Mutational analysis of a minibinder against a Mycoplasmatota dihydrofolate reductase

A single aspartate, set in a loop between a leucine and an isoleucine, was the only acidic residue in the site examined here on dihydrofolate reductase from Mycoplasmatota. The rest of the site was largely hydrophobic, with a lysine and a few other polar side chains. A minibinder of 64 residues was mutated against this surface, and each mutant was built from, and compared with, the running best. Every structure and outcome described here was computed, and none was measured.

Target sequence: MIYAIWAMDVNWLIGQDNKLAWHYKEDLAYFKEKTKGKTVLMGDLTYKSLKGYYKDKPFPYGKIYVANLIDTAYDDAECITDVVDFVKNYKDELWIIGGKVIYNLTLPYVDYLLITHVLDIHKGNVYFNHFDLSSYKLVDKKLAPSLIFATYKKEI

Starting binder sequence: DLEDLLEEVESLIDEIKSDSPAAIEAIVIAKRILYKILKGEVEDKEEAMEDARKAIKNLKKFIN

Predicted starting complex, target first:
Amino acid sequence: MIYAIWAMDVNWLIGQDNKLAWHYKEDLAYFKEKTKGKTVLMGDLTYKSLKGYYKDKPFPYGKIYVANLIDTAYDDAECITDVVDFVKNYKDELWIIGGKVIYNLTLPYVDYLLITHVLDIHKGNVYFNHFDLSSYKLVDKKLAPSLIFATYKKEI
Amino acid sequence: DLEDLLEEVESLIDEIKSDSPAAIEAIVIAKRILYKILKGEVEDKEEAMEDARKAIKNLKKFIN
Repeated sequence: MIYAIWAMDVNWLIGQDNKLAWHYKEDLAYFKEKTKGKTVLMGDLTYKSLKGYYKDKPFPYGKIYVANLIDTAYDDAECITDVVDFVKNYKDELWIIGGKVIYNLTLPYVDYLLITHVLDIHKGNVYFNHFDLSSYKLVDKKLAPSLIFATYKKEI
Repeated sequence: DLEDLLEEVESLIDEIKSDSPAAIEAIVIAKRILYKILKGEVEDKEEAMEDARKAIKNLKKFIN
């Protein structure tokens, strides 16, 4: 099963200059809970951003894959130079954790979307491309102040 | 009027039990319109207020 997890505001804003455009403690806790110990896939810019957040602490993930068109050595991750081929052929549970380019390339192969809907308008410059969420089934919904944690299942 | 609509949407969010993506979309649309009005990001406030009322009416379909 392939999972993707992100947060976006009511205008589908997902970031500001490779950083989150907001700080919601409940969303950070939700993301950590869902991804702890999981096999994850992320882009190089997301990897660098998370390294800035964790500093010298190890990531809380299991196996880590980093998508980069240039074959790059990472101390704690395996580089993937063809992310589409990788995701298409991946046989186990995988969590795609960003960023925008990786989500867009992998979305056709994702079985579950965990989207935090931030019920406000924030300022930023990285917006997700609109796609039709009605083609998915809403299988879980959790409320928090200014947030909806929604789980969508791809219908085949 | 705007504050009343904002409070109404918050109450409706707590009452929605639908498992449809359309219910989430209806919430997002209502919030977007209202927050654009609140932040002064609309060209015609009266038209935007009417759009907000229509969005809230649509949102109410998911309460039952």

In the starting model, most contacts came from the binder's second helix. At its beginning, Pro21 sat against target Leu133, Ser134, Leu138 and Tyr152. Binder Ile24, Ile27, Val28 and Lys31 followed, covering target His117, Leu138, Lys141, Ile148, Leu119 and Val10 between them, and binder Arg32 hydrogen bonded to target Val10 and Asn11. Farther along, binder Tyr35, Lys36 and Lys39 met the target loop bearing Asp120 and Ile121. Outside this helix, binder Ile13 rested on target Leu143, and binder Ile16 formed a backbone hydrogen bond with target Lys141.

Mutant S18E behaved as an improved binder in the predictions. Ser18, in the loop between the binder's first two helices, had only grazed target Leu138 and Lys141, and Glu18 remained in marginal contact with Lys141 alone. The clearer change was next door, where binder Asp19 gained a salt bridge to Lys141. The benefit may therefore have been indirect, through a small adjustment of the loop or through added negative charge near the lysine. S18E was carried forward.

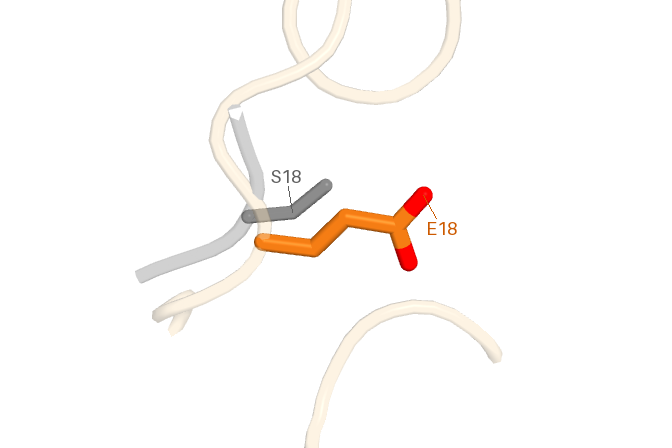
Close-up of S18E, with the old side chain in gray and the new one in orange; target residues are blue in the close-ups, but none was near enough to be drawn here. Throughout, dashed lines are the polar contacts of just the one model drawn; the description keeps to bonds found in a majority of the models.

The A22E mutant and the running best were predicted to bind about equally. Ala22, near the start of the second helix, had no persistent contact with the target, and the longer glutamate just brushed target Ser134. The position appeared to lie at the rim of the interface, where a charged group can stay in water at little cost or benefit. Ala22 was retained.

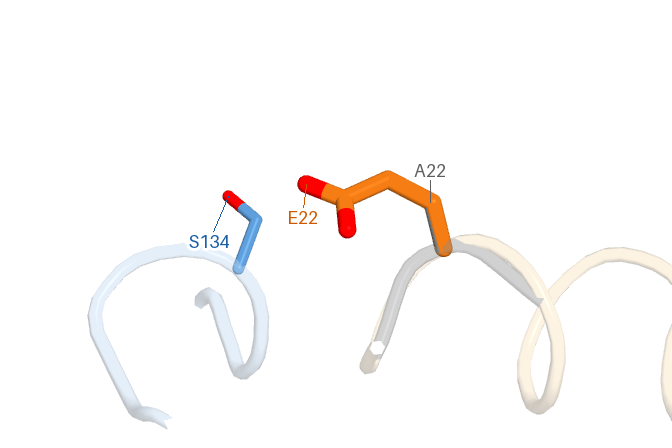
Close-up of A22E with target Ser134.

For Y35M, the computed result was an improvement. Tyr35, on the second helix, had lain against target Asp120 and Ile121, and methionine kept both partners. Binder Lys39 meanwhile lost its hydrogen bond to the backbone of Ile121, so the contacts alone did not account for the gain. One possibility is that a slender, flexible side chain fitted this loop more comfortably than a rigid aromatic ring. Y35M joined S18E in the running best.

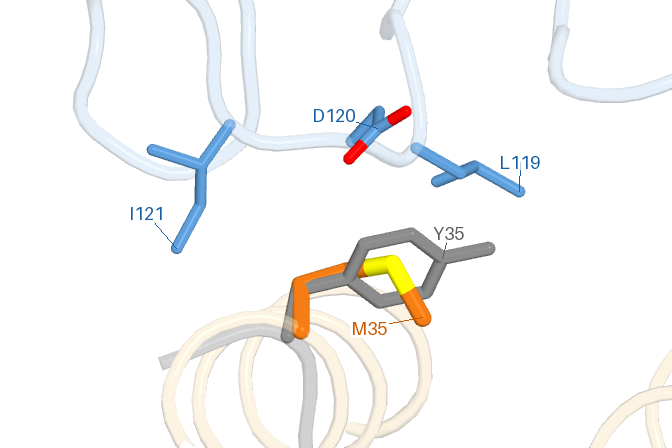
Close-up of Y35M with target Leu119, Asp120 and Ile121.

In the computational screen, D19N/S20T/I29H was predicted to strengthen binding. In the binder's loop, Asn19 replaced the aspartate's salt bridge to target Lys141 with a hydrogen bond and also packed against that lysine. Thr20, like the serine before it, only skimmed target Leu138. Position 29, on the second helix, made no lasting target contact as isoleucine or histidine, although neighboring binder Val28 gained contact with target His117. The improvement could not be assigned to any one mutation, but it showed that the salt bridge was dispensable in this combination. All three mutations were carried forward.

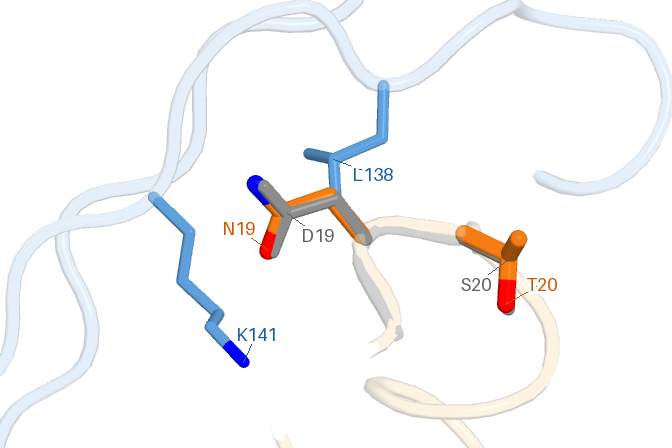
Close-up of D19N and S20T with target Leu138 and Lys141.

Versus the running best, R32K was expected to bind about as well. Arg32, in the middle of the second helix, packed against target Val10 and hydrogen bonded to both the Val10 backbone and Asn11. Lysine preserved the packing and the bond to Asn11 but gave up the backbone bond. A long side chain with a hydrogen bond donor at its tip thus seemed sufficient, even without the arginine's guanidinium group. Arg32 was kept.

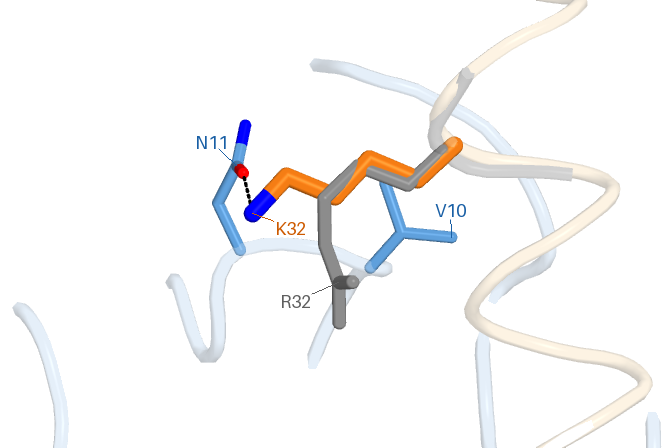
Close-up of R32K with target Val10 and Asn11.

Incorporating A22E, now into the updated running best, again left predicted affinity essentially unaltered. As before, the glutamate made glancing contact with target Ser134, where alanine had no stable partner. Binder Asn19 lost its hydrogen bond to target Lys141 in this model without an evident penalty, suggesting that this bond was not decisive by itself. The mutation was not adopted.

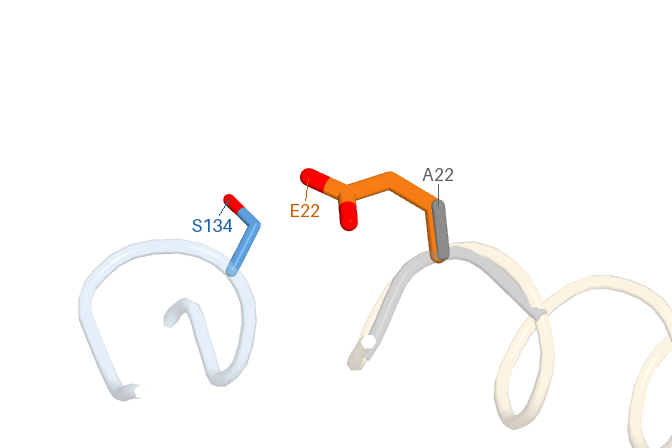
Close-up of A22E in the updated design, with target Ser134.

Mutant I13Y/K36E/E41M was modelled as a compromised binder. On the first helix, Ile13 had rested on target Leu143, whereas the bulkier tyrosine lay against Leu119 instead. Glu36, on the second helix, maintained the lysine's contact with target Ile121, and Met41, in the following loop, packed against Ile121 where glutamate had hardly reached it. Binder Asn19 no longer packed against target Lys141. Leaving Leu143 may have been costly, as may reversing a charge near the loop carrying target Asp120, but these effects were not separated. The mutant was discarded.

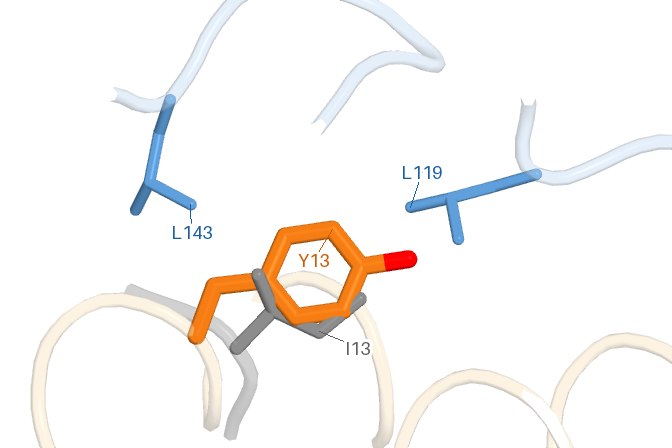
Close-up of I13Y with target Leu119 and Leu143.

Set against the running best, the P21G mutant was predicted to bind far more weakly. Pro21 had nestled among target Leu133, Ser134, Leu138 and Tyr152, and with glycine the binder could not be placed reliably on the target, so no new contacts could be described. Proline offers a compact nonpolar ring and restrains the backbone at the start of a helix. Glycine does neither, and the loss of either property could explain the result. Pro21 was retained.

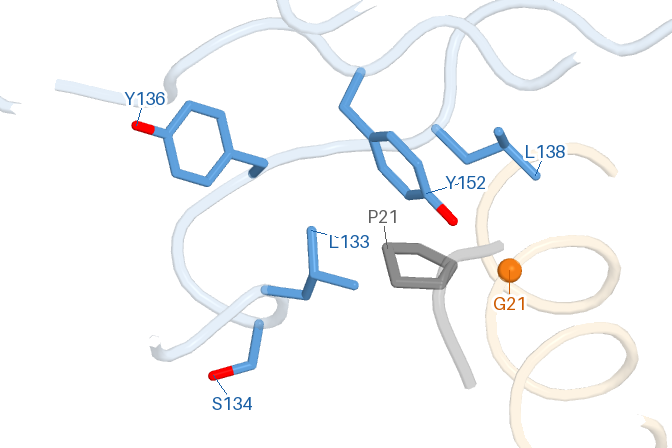
Close-up of P21G with target Leu133, Ser134, Tyr136, Leu138 and Tyr152.

For P21F, the prediction was a severe setback. Phenylalanine supplied ample nonpolar surface for the patch around target Leu133, Leu138 and Tyr152, yet it too yielded no trustworthy binding mode. Hydrophobicity alone was evidently insufficient. Together with the glycine result, this suggested that the position depended on proline's particular size and shape, its backbone restraint, or both. The running best was unchanged.

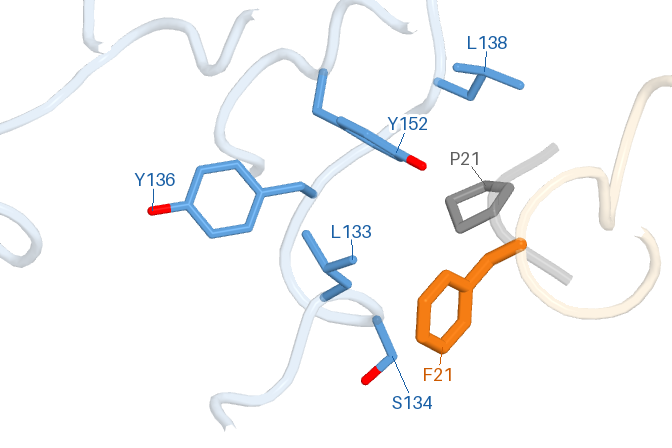
Close-up of P21F with target Leu133, Ser134, Tyr136, Leu138 and Tyr152.

In the screen, P21E/R32I/K39R was predicted to weaken binding greatly, and the arrangement of the complex became uncertain. The mutations put a charge in place of the proline on the Leu133 and Leu138 patch, removed the side chain that hydrogen bonded to target Val10 and Asn11, and exchanged the lysine paired with target Asp120 for arginine. Given the earlier replacements of Pro21, its loss was a plausible sufficient cause, and nothing firm could be concluded about the other two mutations. None was kept.

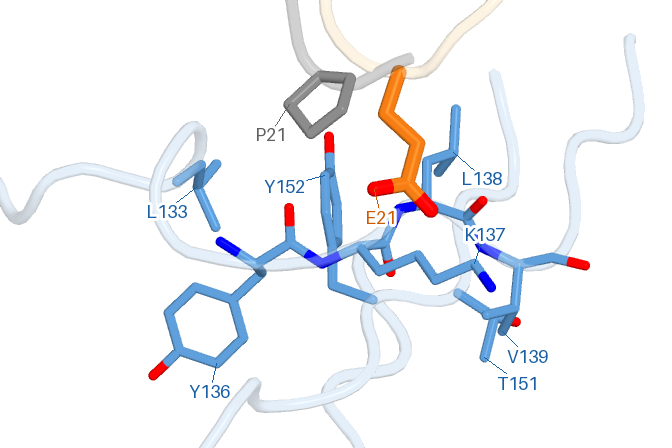
Close-up of P21E, with the mutant laid onto the earlier design's pose, showing target residues including Leu133, Tyr136, Leu138 and Tyr152.

Relative to the running best, I16M was computed to bind about equally well. Ile16, in the binder's loop, had formed a backbone hydrogen bond with target Lys141, which Met16 approached only loosely. Packing of binder Asn19 on Lys141 and of binder Pro21 on target Leu133 was also lost. The contacts did not explain why these losses went unpenalized, though the loop may have had some freedom in how it met the target. Ile16 stayed in place.

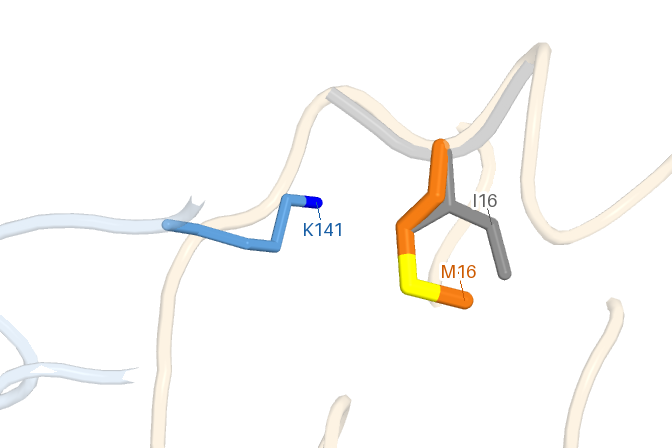
Close-up of I16M with target Lys141.

Introducing I24F/V28T/E41F sharply reduced predicted affinity and left the binder without a dependable position on the target. Ile24 had been surrounded by target His117, Leu138, Lys141 and Ile148, and Val28, one helical turn later, had lain against Val10 and His117. Glu41 had been peripheral, scarcely meeting target Ile121. An aromatic ring at position 24 may have crowded the center of the interface, and threonine at 28 would have brought a hydroxyl into a mostly nonpolar contact. Neither idea was tested in isolation, and the mutant was set aside.

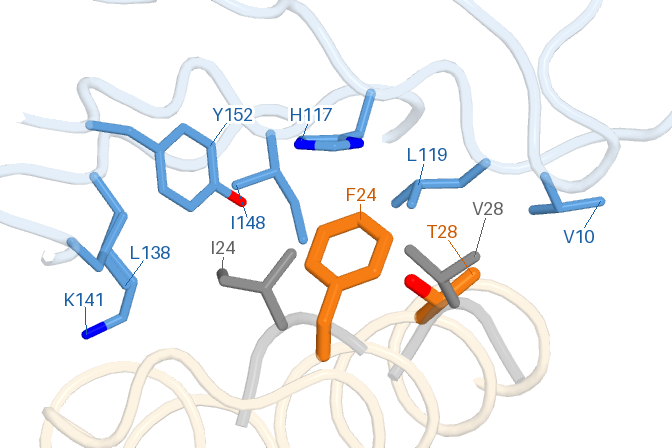
Close-up of I24F and V28T with target Val10, His117, Leu119, Leu138, Lys141, Ile148 and Tyr152.

Mutant D14A behaved, in the predictions, as a binder equivalent to the running best. Aspartate and alanine at this position on the first helix both made only slight contact with target Leu143. The carboxylate had no polar partner on the target, which probably explained why its removal mattered so little. Asp14 was retained.

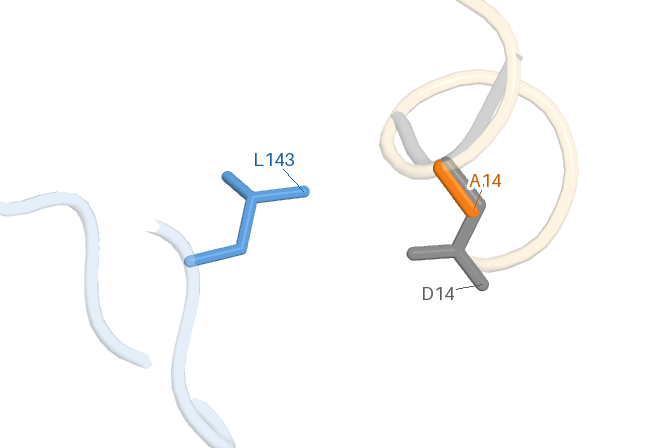
Close-up of D14A with target Leu143.

Compared with the running best, the R32L mutant was expected to bind more weakly. Leucine still packed against target Val10 and added a contact with Ile121, but its side chain could not hydrogen bond to Asn11 or the Val10 backbone. Because lysine had kept the Asn11 bond and been tolerated, the likely requirement was a polar, perhaps positively charged, tip able to reach this loop. Extra hydrophobic contact did not compensate, and Arg32 was kept.

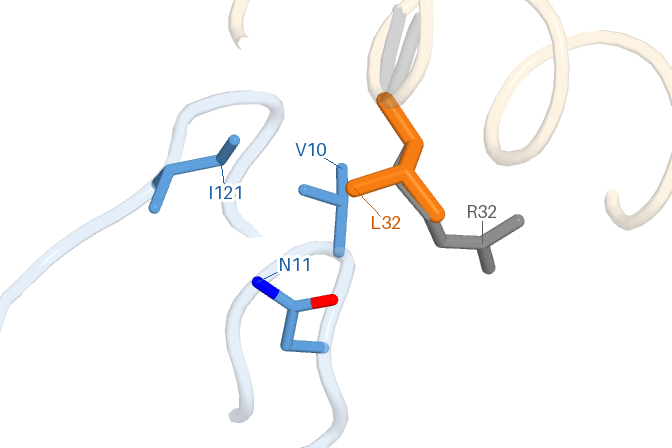
Close-up of R32L with target Val10, Asn11 and Ile121.

For K39A, the modelled outcome was a setback. Lys39, near the end of the second helix, had formed a salt bridge with target Asp120 while packing against Ile121. Alanine was too short to maintain any target contact. This single mutation supported a real contribution from the lysine, although its charge and its packing were removed together and could not be weighed separately. Lys39 was retained.

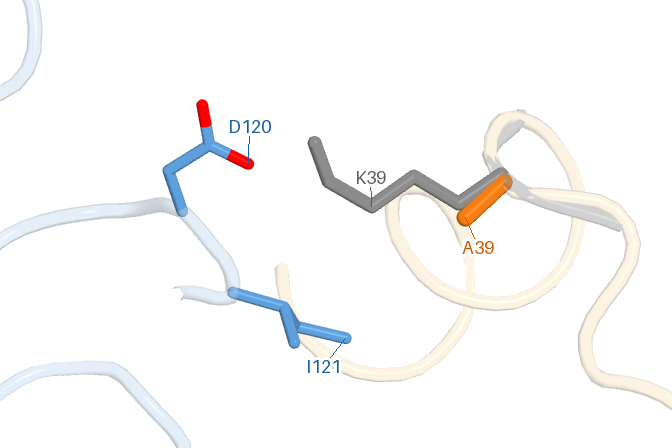
Close-up of K39A with target Asp120 and Ile121.

In the computational screen, L2V/K31S/M35I was predicted to weaken binding substantially. Position 2, on the first helix, was out of regular contact with the target as either residue. Lys31 had lain against target Leu119, whereas the short serine only grazed Leu119 and Val10. Ile35 kept the methionine's contacts with target Asp120 and Ile121. Elsewhere, binder Lys39 regained its hydrogen bond to the Ile121 backbone but stopped packing on that residue, and target Lys141 lost both its backbone hydrogen bond with binder Ile16 and its packing with binder Asn19. Such scattered changes suggested that the binder had shifted, perhaps because Leu119 was poorly covered or because a branched residue at 35 fitted differently. No single mutation could be blamed, and none was adopted.

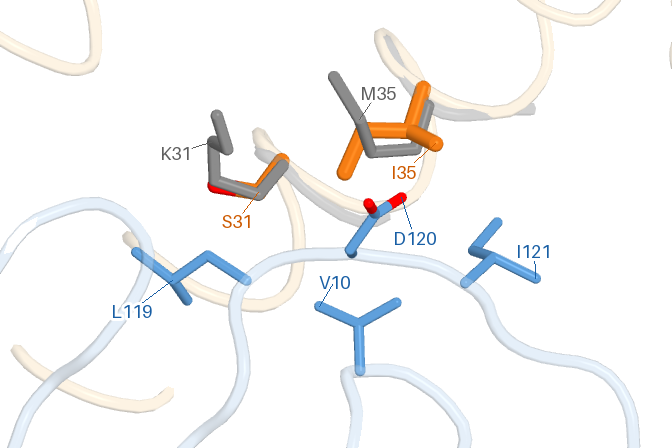
Close-up of M35I and K31S with target Val10, Leu119, Asp120 and Ile121.

The best design overall was S18E/D19N/S20T/I29H/Y35M. It was predicted to bind far better than the starting design, and its interface was modelled with confidence.

Final binder sequence: DLEDLLEEVESLIDEIKENTPAAIEAIVHAKRILMKILKGEVEDKEEAMEDARKAIKNLKKFIN

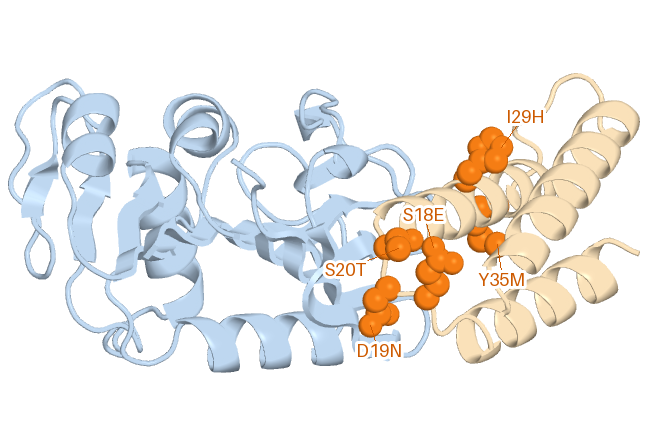
The whole final complex, with the target in pale blue, the binder in pale orange and the side chains that differ from the start as orange spheres.

Taken together, the predictions favored a helix anchored by proline at binder position 21, against target Leu133, Ser134, Leu138 and Tyr152. They favored a long, basic hydrogen bond donor, arginine or lysine, at position 32 facing target Val10 and Asn11, methionine over tyrosine at 35, and lysine at 39 to meet target Asp120 and Ile121. Near target Lys141, they favored glutamate at 18 and, with support only as a group, Asn19 and Thr20 together with His29 on the helix. Positions 14, 16 and 22 tolerated the substitutions tried.

The best models also kept aliphatic residues at binder positions 13, 24, 27 and 28 and a long side chain at 31 over target Leu119, although position 27 was never varied and the others changed only in combinations. Those combinations counseled caution with aromatic bulk at 13 or 24, a polar residue at 28 and a short one at 31. Most clearly, the predictions argued against replacing Pro21, making position 32 purely hydrophobic, or truncating Lys39.